The surface this binder covers is a largely helical patch, edged by loops and strands, on the ethanolamine utilization protein EutP from Peptococcus niger. The binder is an 84-residue miniprotein that meets it mainly with its second and third helices. Nothing here is measured: every structure and outcome is a computed prediction.

The target sequence: MKRRVMIIGPEGSGKSYLAHLLEGSEAPLGKRQDPIYGSCTIDVPAAYLEHRWMAHHLIAMAQNQAACLVLLADADRNRQVYSHGFAKLFSCPTYGVVNLKDHEGKNTGFGRAQLVEAGVDKIFVVDFTVGESMQVFLDAIREAVREG

The starting binder: HSPEELAREIRRLIRQLRRLLRRLRRLLRRNKGASREVRTDYANARKFLRELIKESRKNPEEARTFIAAMRFLVRFIRYLIREA

The two are predicted to dock like this:
Amino acid sequence: MKRRVMIIGPEGSGKSYLAHLLEGSEAPLGKRQDPIYGSCTIDVPAAYLEHRWMAHHLIAMAQNQAACLVLLADADRNRQVYSHGFAKLFSCPTYGVVNLKDHEGKNTGFGRAQLVEAGVDKIFVVDFTVGESMQVFLDAIREAVREG
Amino acid sequence: HSPEELAREIRRLIRQLRRLLRRLRRLLRRNKGASREVRTDYANARKFLRELIKESRKNPEEARTFIAAMRFLVRFIRYLIREA
């Protein structure tokens, strides 16, 4: 059974854009680009982060369904979304991602600190609109899917 | 969207989820070779739906949150049906 990249994050964090990018469905207006991944994703609604009891179902689902878990944080908004140690509840690799959203030069300190506190295995700071910034993160995803 | 419209959507989703879970249960009963992973996901989905129903009734002001979770659960159970 093929495991998927499970993506969580607050509303507006780029969750759906990343899911489309990983599924290879992204195409620029008027142009075609080969997809970087052909793997399936699970785009978890932000609602799961709003109530602690919902996280129990998310953890249970990830045990069978996740090759890795991607936790998104904003670069430009200081919103606490993940509790201390949240990522440690998952048995799969966990990757924290701060998406710059064209806000290079913004302070990423809050997003990074939140992901450190959550206990992710690795943190990436990327811009989803700049493919070169994504490469190391995408390689980590690809490796997790191969090994899962 | 009015509170009445949101409440109607929640009731519709609950009916849909119950039908999907009954279908999945029947498939799992017939297919003794179905993976343990699908069976555990089924049991967890049933438990989660009970909590969603309970909390949606206690907290009608959060209807949009529960609708989002229920719609995702519909997608997940449909996936499990395909895997069964």

Each trial mutates the running best, which begins as this starting binder. Three-letter residue names belong to the target unless marked as the binder's.

## Trial 1: Positions 51, 66 and 73

Could glutamate 51 to lysine, phenylalanine 66 to tyrosine and leucine 73 to phenylalanine tighten the binder's hold? The glutamate rests on the target's Trp53, the phenylalanine on Trp53 and Met54, and the leucine grazes His57.

No, the predicted hold is far looser. The variant has no reliable pose, so there are no contacts to explain why.

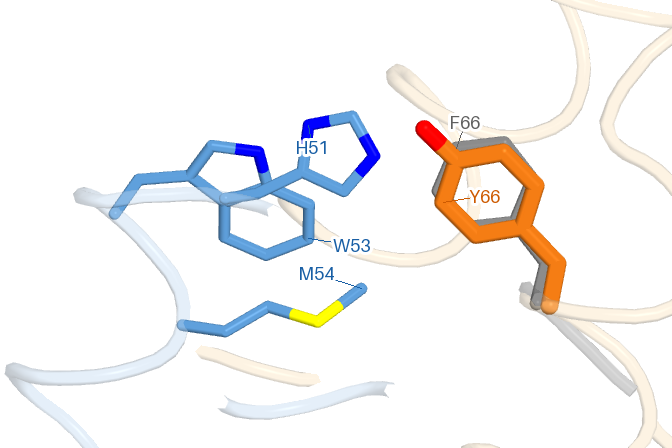
Phenylalanine 66 to tyrosine, overlaid on the earlier pose near target His51, Trp53 and Met54, with the old side chain gray, the new one orange and target residues blue. Dashes in these pictures mark polar contacts in a single prediction; the text counts only contacts that most of the models share.

## Trial 2: Positions 41, 65 and 75

Do aspartate 41 to methionine, threonine 65 to serine and arginine 75 to glycine leave binding unchanged? The aspartate hydrogen-bonds to the target's Asn64 and Gln65. The threonine touches Ala47 and bonds to Glu50, while the arginine has no steady partner.

No, predicted binding goes up, and this becomes the running best. The methionine lies against Met1, Asn64 and Gln65, the serine hydrogen-bonds to Glu50 and His51, and the glycine skims Asp34 and Tyr37. Added packing and a well-placed hydroxyl may outweigh a lost salt bridge between binder Glu37 and target Arg3.

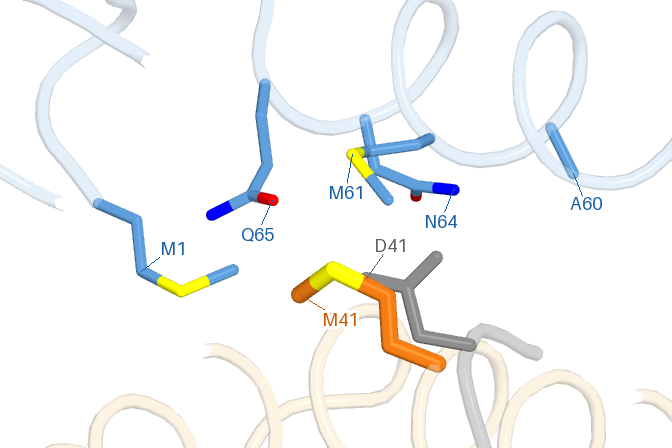
Aspartate 41 to methionine, with target Met1, Ala60, Met61, Asn64 and Gln65.

## Trial 3: Positions 40, 65 and 75

Do threonine 40 to glutamine, serine 65 to glutamate and glycine 75 to arginine compromise recognition? The threonine has no steady contact, the serine bonds to the target's Glu50 and His51, and the glycine skims Asp34 and Tyr37.

Yes, predicted recognition suffers badly. The glutamine brushes Asn64 and the arginine meets Ile36, but the likelier trouble is the glutamate, which trades hydrogen bonds for a negative charge beside the negative Glu50.

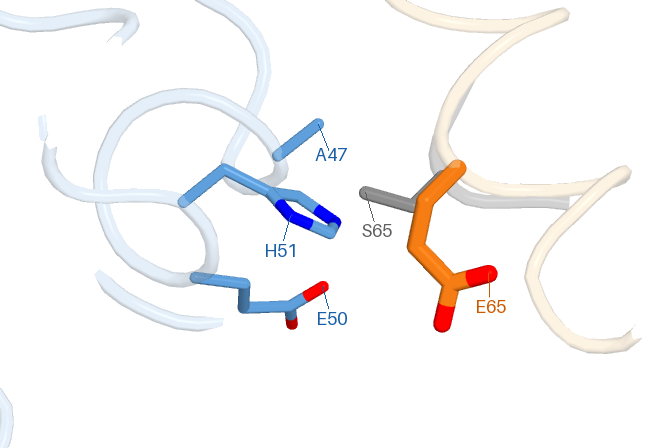
Serine 65 to glutamate, with target Ala47, Glu50 and His51.

## Trial 4: Positions 51 and 65

Are glutamate 51 to glutamine and serine 65 to phenylalanine bad news for binding? The glutamate touches the target's Trp53 and bonds to His56; the serine links Glu50 and His51.

Yes, predicted binding suffers greatly, and no trustworthy pose emerges. A bulky ring cannot supply serine's hydrogen bonds, which is one possible cause.

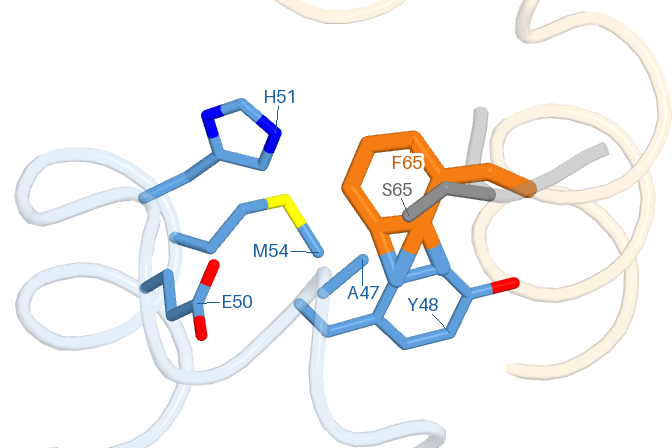
Serine 65 to phenylalanine, with target Ala47, Tyr48, Glu50, His51 and Met54.

## Trial 5: Positions 51, 68 and 73

Could glutamate 51 to alanine, alanine 68 to tyrosine and leucine 73 to valine give a tighter hold? The glutamate engages the target's Trp53 and His56, while the other two graze Pro45 and His57, respectively.

No, the modelled hold is much looser. The new alanine keeps Trp53 but loses His56, the tyrosine brushes Ala47, and the valine brushes Tyr48. These modest shifts do not explain so large a drop.

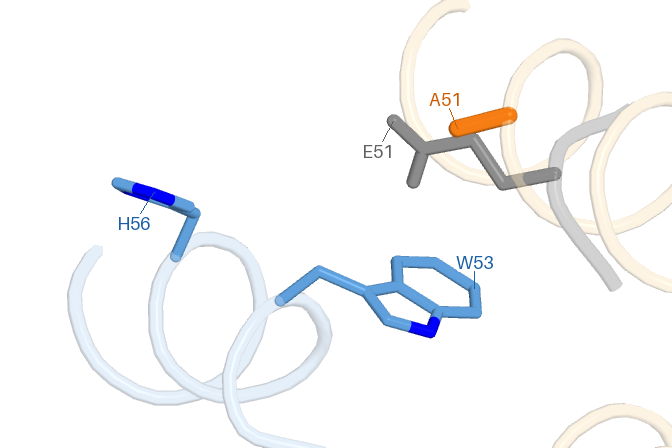
Glutamate 51 to alanine, with target Trp53 and His56.

## Trial 6: Positions 51 and 76

Do glutamate 51 to glycine and phenylalanine 76 to glutamine leave binding unchanged? The glutamate still meets the target's Trp53 and His56, and the phenylalanine sits against Tyr37 and Met61.

No, predicted binding rises, and both mutations join the running best. The glycine hardly reaches Trp53, so the glutamate's contacts appear dispensable. The glutamine stays against Tyr37 and hydrogen-bonds to it and His57, suggesting that an amide suits this partly polar site.

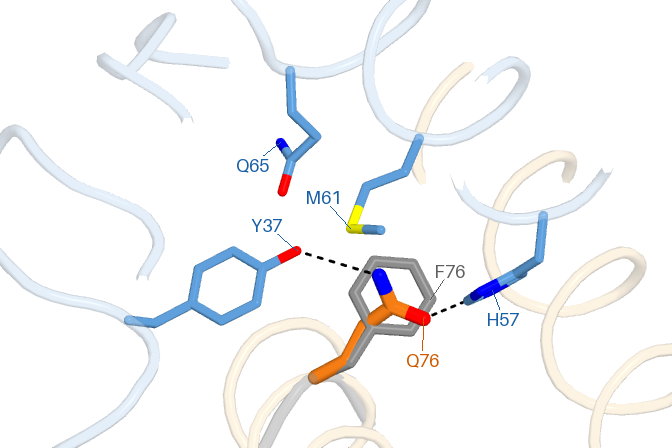
Phenylalanine 76 to glutamine, with target Tyr37, His57, Met61 and Gln65.

## Trial 7: Positions 68 and 69

Do alanine 68 to serine and alanine 69 to lysine compromise recognition? The first grazes the target's Pro45, and the second nestles against Met54.

Yes, recognition is predicted to fall sharply. The serine brushes Ala47. The lysine touches Ala47, Tyr48 and Met54, makes a backbone hydrogen bond with Tyr48 and forms a salt bridge with Glu50. Yet binder Glu62 and Phe66 lose their packing on His51, so its bulk may displace its neighbors.

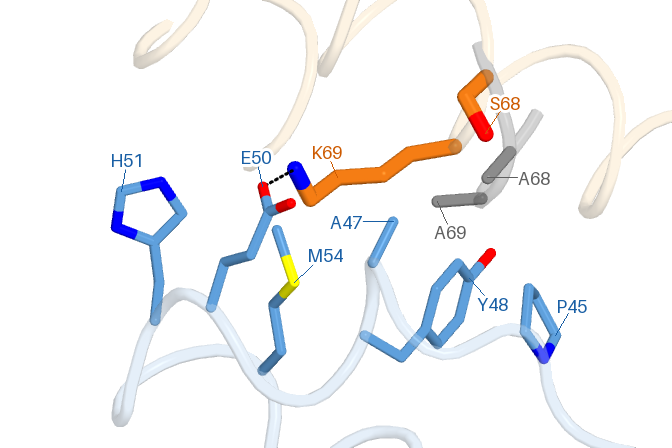
Alanine 69 to lysine and alanine 68 to serine, with target Pro45, Ala47, Tyr48, Glu50, His51 and Met54.

## Trial 8: Positions 40, 76 and 79

Are threonine 40 to asparagine, glutamine 76 to histidine and tyrosine 79 to phenylalanine bad news? The threonine grazes the target's Asn64, and the glutamine bonds to Tyr37 and His57. The tyrosine lies against Met1, Arg4 and Tyr37, bonding to Arg4.

No, the predicted news is neutral, and the running best stays. The asparagine still grazes Asn64, the histidine rests on Tyr37 and Met61, and the phenylalanine keeps the tyrosine's packing. Ring contacts may make up for the missing hydrogen bonds.

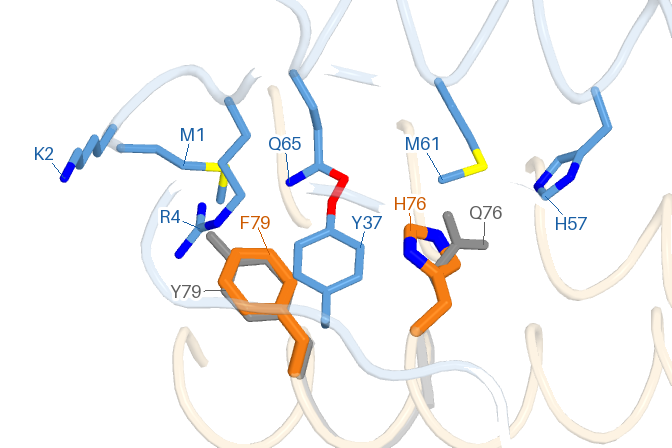
Tyrosine 79 to phenylalanine and glutamine 76 to histidine, with target residues including Arg4, Tyr37, His57 and Met61.

## Trial 9: Positions 37 and 41

Could glutamate 37 to glutamine and methionine 41 to valine tighten the hold? Both touch the target's Met1, and the methionine also reaches Asn64 and Gln65.

No, the predicted hold is looser. The glutamine adds backbone hydrogen bonds with Met1 and Asn64, and the valine keeps methionine's partners. Short, branched valine may fit less snugly, but the contacts leave the cause open.

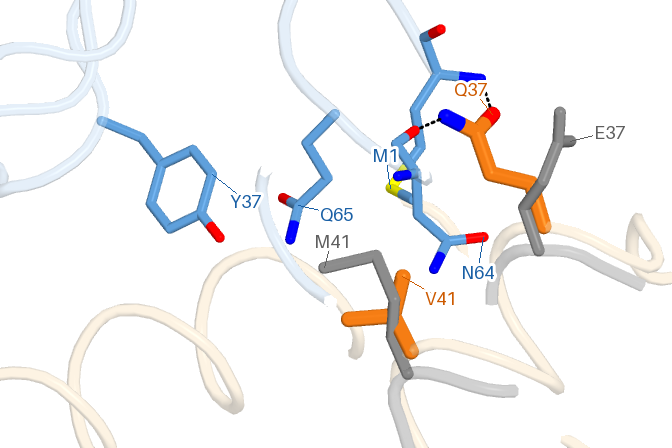
Methionine 41 to valine and glutamate 37 to glutamine, with target Met1, Tyr37, Asn64 and Gln65.

## Trial 10: Positions 45, 69 and 72

Do alanine 45 to glycine, alanine 69 to leucine and phenylalanine 72 to leucine leave binding unchanged? The alanines graze the target's His57 and rest on Met54, respectively. The phenylalanine sits among Ile36, Ile42, Val44, Pro45, Tyr48 and Met61.

No, predicted binding drops steeply. The glycine has no steady contact, and binder Leu72 misses Ile42 and Val44. Binder Leu69 adds Pro45, Ala47 and Tyr48, while its Phe66 loses His51 and Met54. An underfilled pocket and crowding nearby could both contribute.

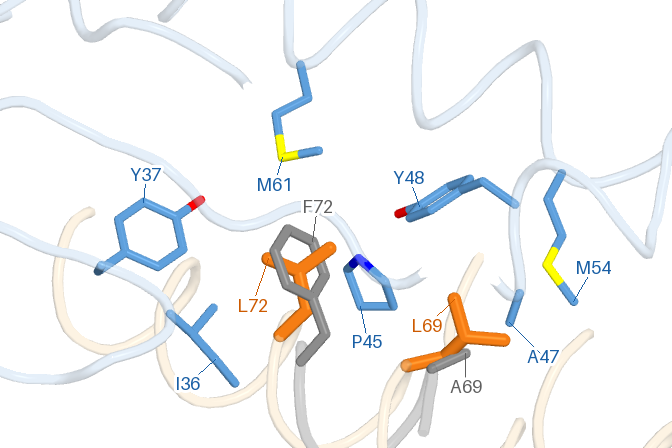
Phenylalanine 72 to leucine and alanine 69 to leucine, with target residues including Ile36, Pro45, Tyr48, Met54 and Met61.

## Trial 11: Positions 65 and 83

Do serine 65 to asparagine and glutamate 83 to isoleucine compromise recognition? The serine bonds to the target's Glu50 and His51, and the glutamate leans on Met1.

Yes, predicted recognition weakens. The asparagine touches Ala47 and keeps the His51 bond but loses Glu50, which may prefer a compact hydroxyl. The isoleucine only skims Met1, and binder Tyr79 loses that contact.

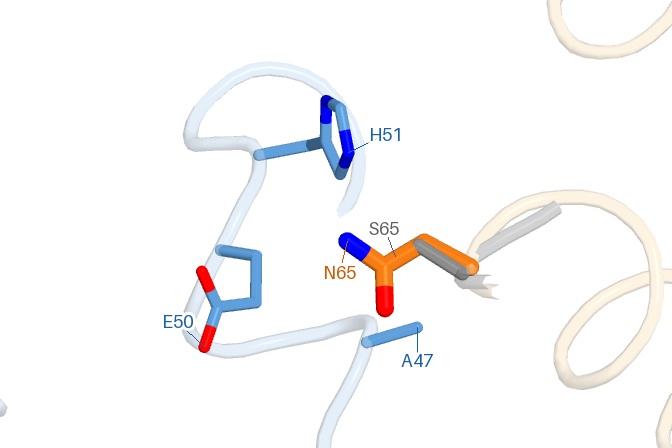
Serine 65 to asparagine, with target Ala47, Glu50 and His51.

## Trial 12: Positions 37 and 62

Are glutamate 37 to aspartate and glutamate 62 to glutamine bad news? These side chains rest on the target's Met1 and His51, respectively.

No, predicted binding is about the same, and neither is kept. The aspartate brushes Met1 and Asn64, and the glutamine stays on His51. Length at 37 and charge at 62 seem to matter little.

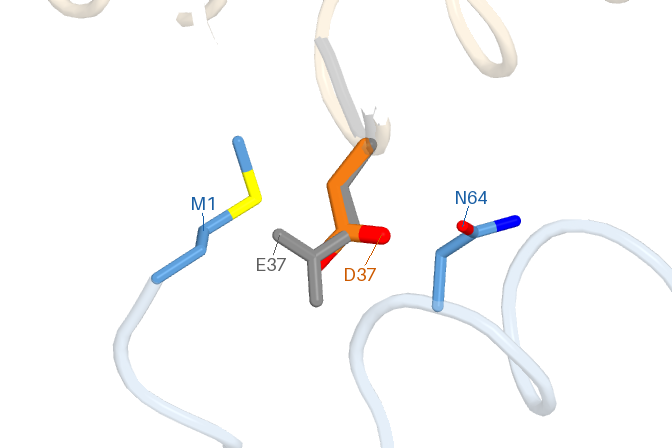
Glutamate 37 to aspartate, with target Met1 and Asn64.

## Trial 13: Positions 68 and 83

Could alanine 68 to methionine and glutamate 83 to tyrosine give a tighter hold? The alanine grazes the target's Pro45, and the glutamate touches Met1.

No, the computed hold loosens. The methionine settles against Pro45, and the tyrosine lies on Met1 and bonds to its backbone. However, binder Gln76 loses its hydrogen bond to Tyr37, so the added bulk may shift the interface.

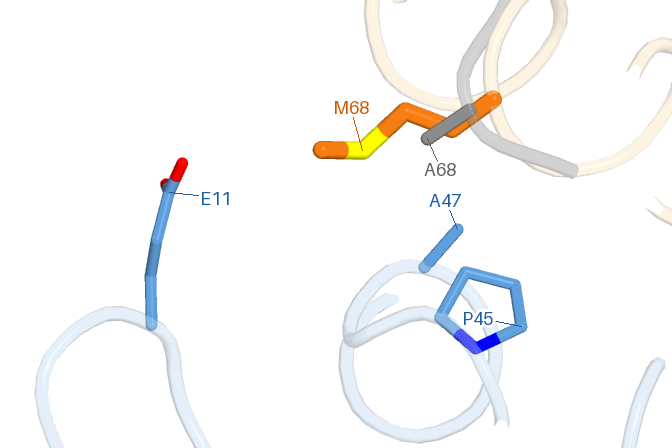
Alanine 68 to methionine, with target Glu11, Pro45 and Ala47.

## Trial 14: Positions 55 and 72

Do glutamate 55 to alanine and phenylalanine 72 to tyrosine leave binding unchanged? The glutamate lies against the target's Trp53, and the phenylalanine fills the hydrophobic pocket around Val44 and Tyr48.

No, predicted binding falls a long way. The alanine still touches Trp53. The tyrosine keeps Ile42 and Met61 and gains Tyr37, but loses Ile36, Val44, Pro45 and Tyr48. Its hydroxyl probably fits poorly in this oily pocket.

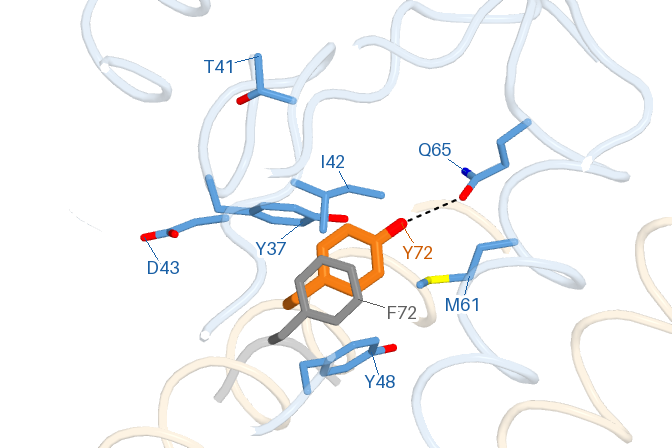
Phenylalanine 72 to tyrosine, with target residues including Tyr37, Ile42, Tyr48 and Met61.

## Trial 15: Positions 48 and 66

Do phenylalanine 48 to asparagine and phenylalanine 66 to glutamine compromise recognition? The first ring contacts the target's Tyr48, Trp53, Met54 and His57, and the second His51 and Met54.

Yes, predicted recognition is severely compromised. The asparagine keeps only His57, adding a hydrogen bond, and the glutamine skims Trp53 and Met54. Amides likely cover this nonpolar surface poorly.

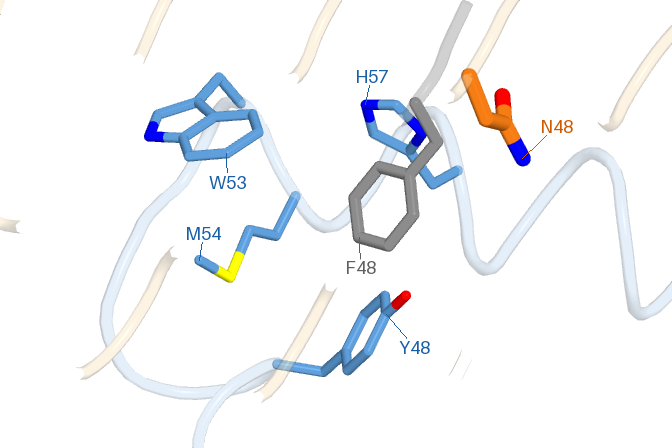
Phenylalanine 48 to asparagine, with target Tyr48, Trp53, Met54 and His57.

## Trial 16: Positions 44 and 45

Are asparagine 44 to alanine and alanine 45 to asparagine bad news? The asparagine grazes the target's His57, Ala60 and Asn64, and the alanine only His57.

No, good news: predicted binding rises, making this the running best. The new alanine skims His57 and Ala60, while the new asparagine hydrogen-bonds to His57. Moving the amide seems to give it a proper partner, and binder Glu37 and Thr40 now settle against Asn64.

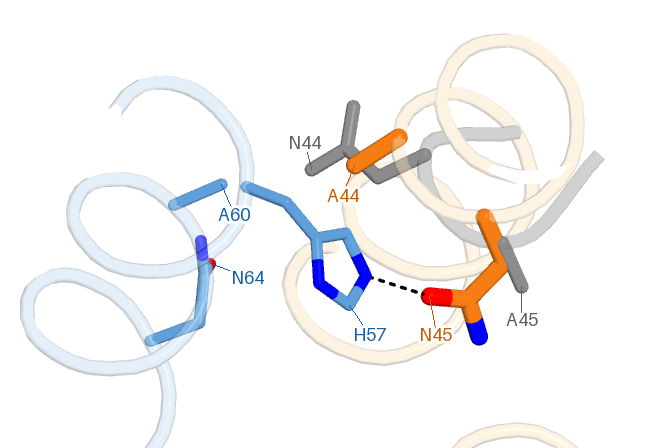
Asparagine 44 to alanine and alanine 45 to asparagine, with target His57, Ala60 and Asn64.

## Trial 17: Positions 72 and 76

Could phenylalanine 72 to glutamine and glutamine 76 to methionine tighten the hold? The phenylalanine fills its pocket, while the glutamine touches the target's Tyr37 and Met61 and now bonds to Tyr37 and Gln65.

No, the predicted hold is far looser. The new glutamine loses Ile42, Val44 and Met61. The methionine touches Tyr37, Tyr48, His57 and Met61 without hydrogen bonding. Putting a polar group in the hydrophobic pocket is probably costly.

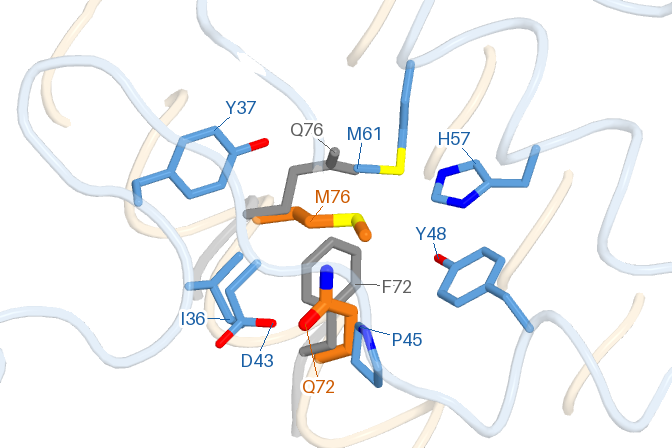
Phenylalanine 72 to glutamine and glutamine 76 to methionine, with target residues including Ile36, Tyr37, Tyr48 and Met61.

## What the target wants

The best design comes from trial 16 and also carries the mutations of trials 2 and 6. It is predicted to bind far better than the start, with a confidently modelled interface.

Its sequence: HSPEELAREIRRLIRQLRRLLRRLRRLLRRNKGASREVRTMYAANRKFLRGLIKESRKNPEEARSFIAAMRFLVGQIRYLIREA

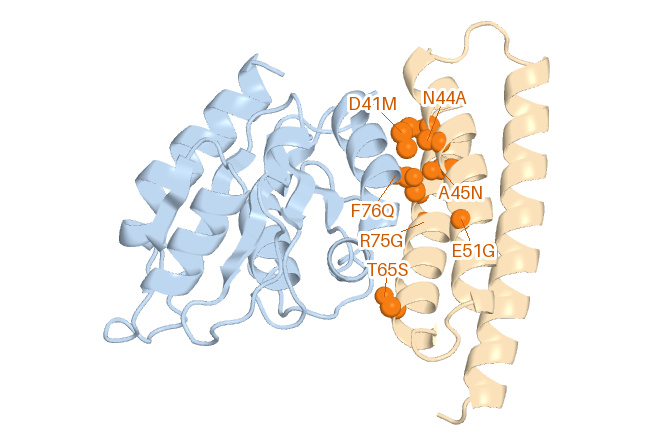
The final complex, with the target pale blue, the binder pale orange and side chains that differ from the start as orange spheres.

Mutations always came in groups, so individual roles are inferred. The predictions favor a phenylalanine core: binder Phe72 in the pocket of Ile36, Ile42, Val44, Pro45, Tyr48 and Met61, with binder Phe48 and Phe66 covering the stretch from His51 to His57.

Around that core, they favor well-placed polar groups: binder Ser65 for Glu50 and His51, binder Asn45 for His57, and binder Gln76 for Tyr37 and Gln65. At the edge, they favor methionine at binder position 41, against Ala60, Met61 and Asn64, and a ring at 79, against Arg4 and Tyr37.

They disfavor negative charge or bulk at binder position 65, anything larger than alanine at 68 or 69, and smaller or more polar replacements for the core rings. Extra contacts alone are a poor guide, since several variants gain them and still lose predicted binding.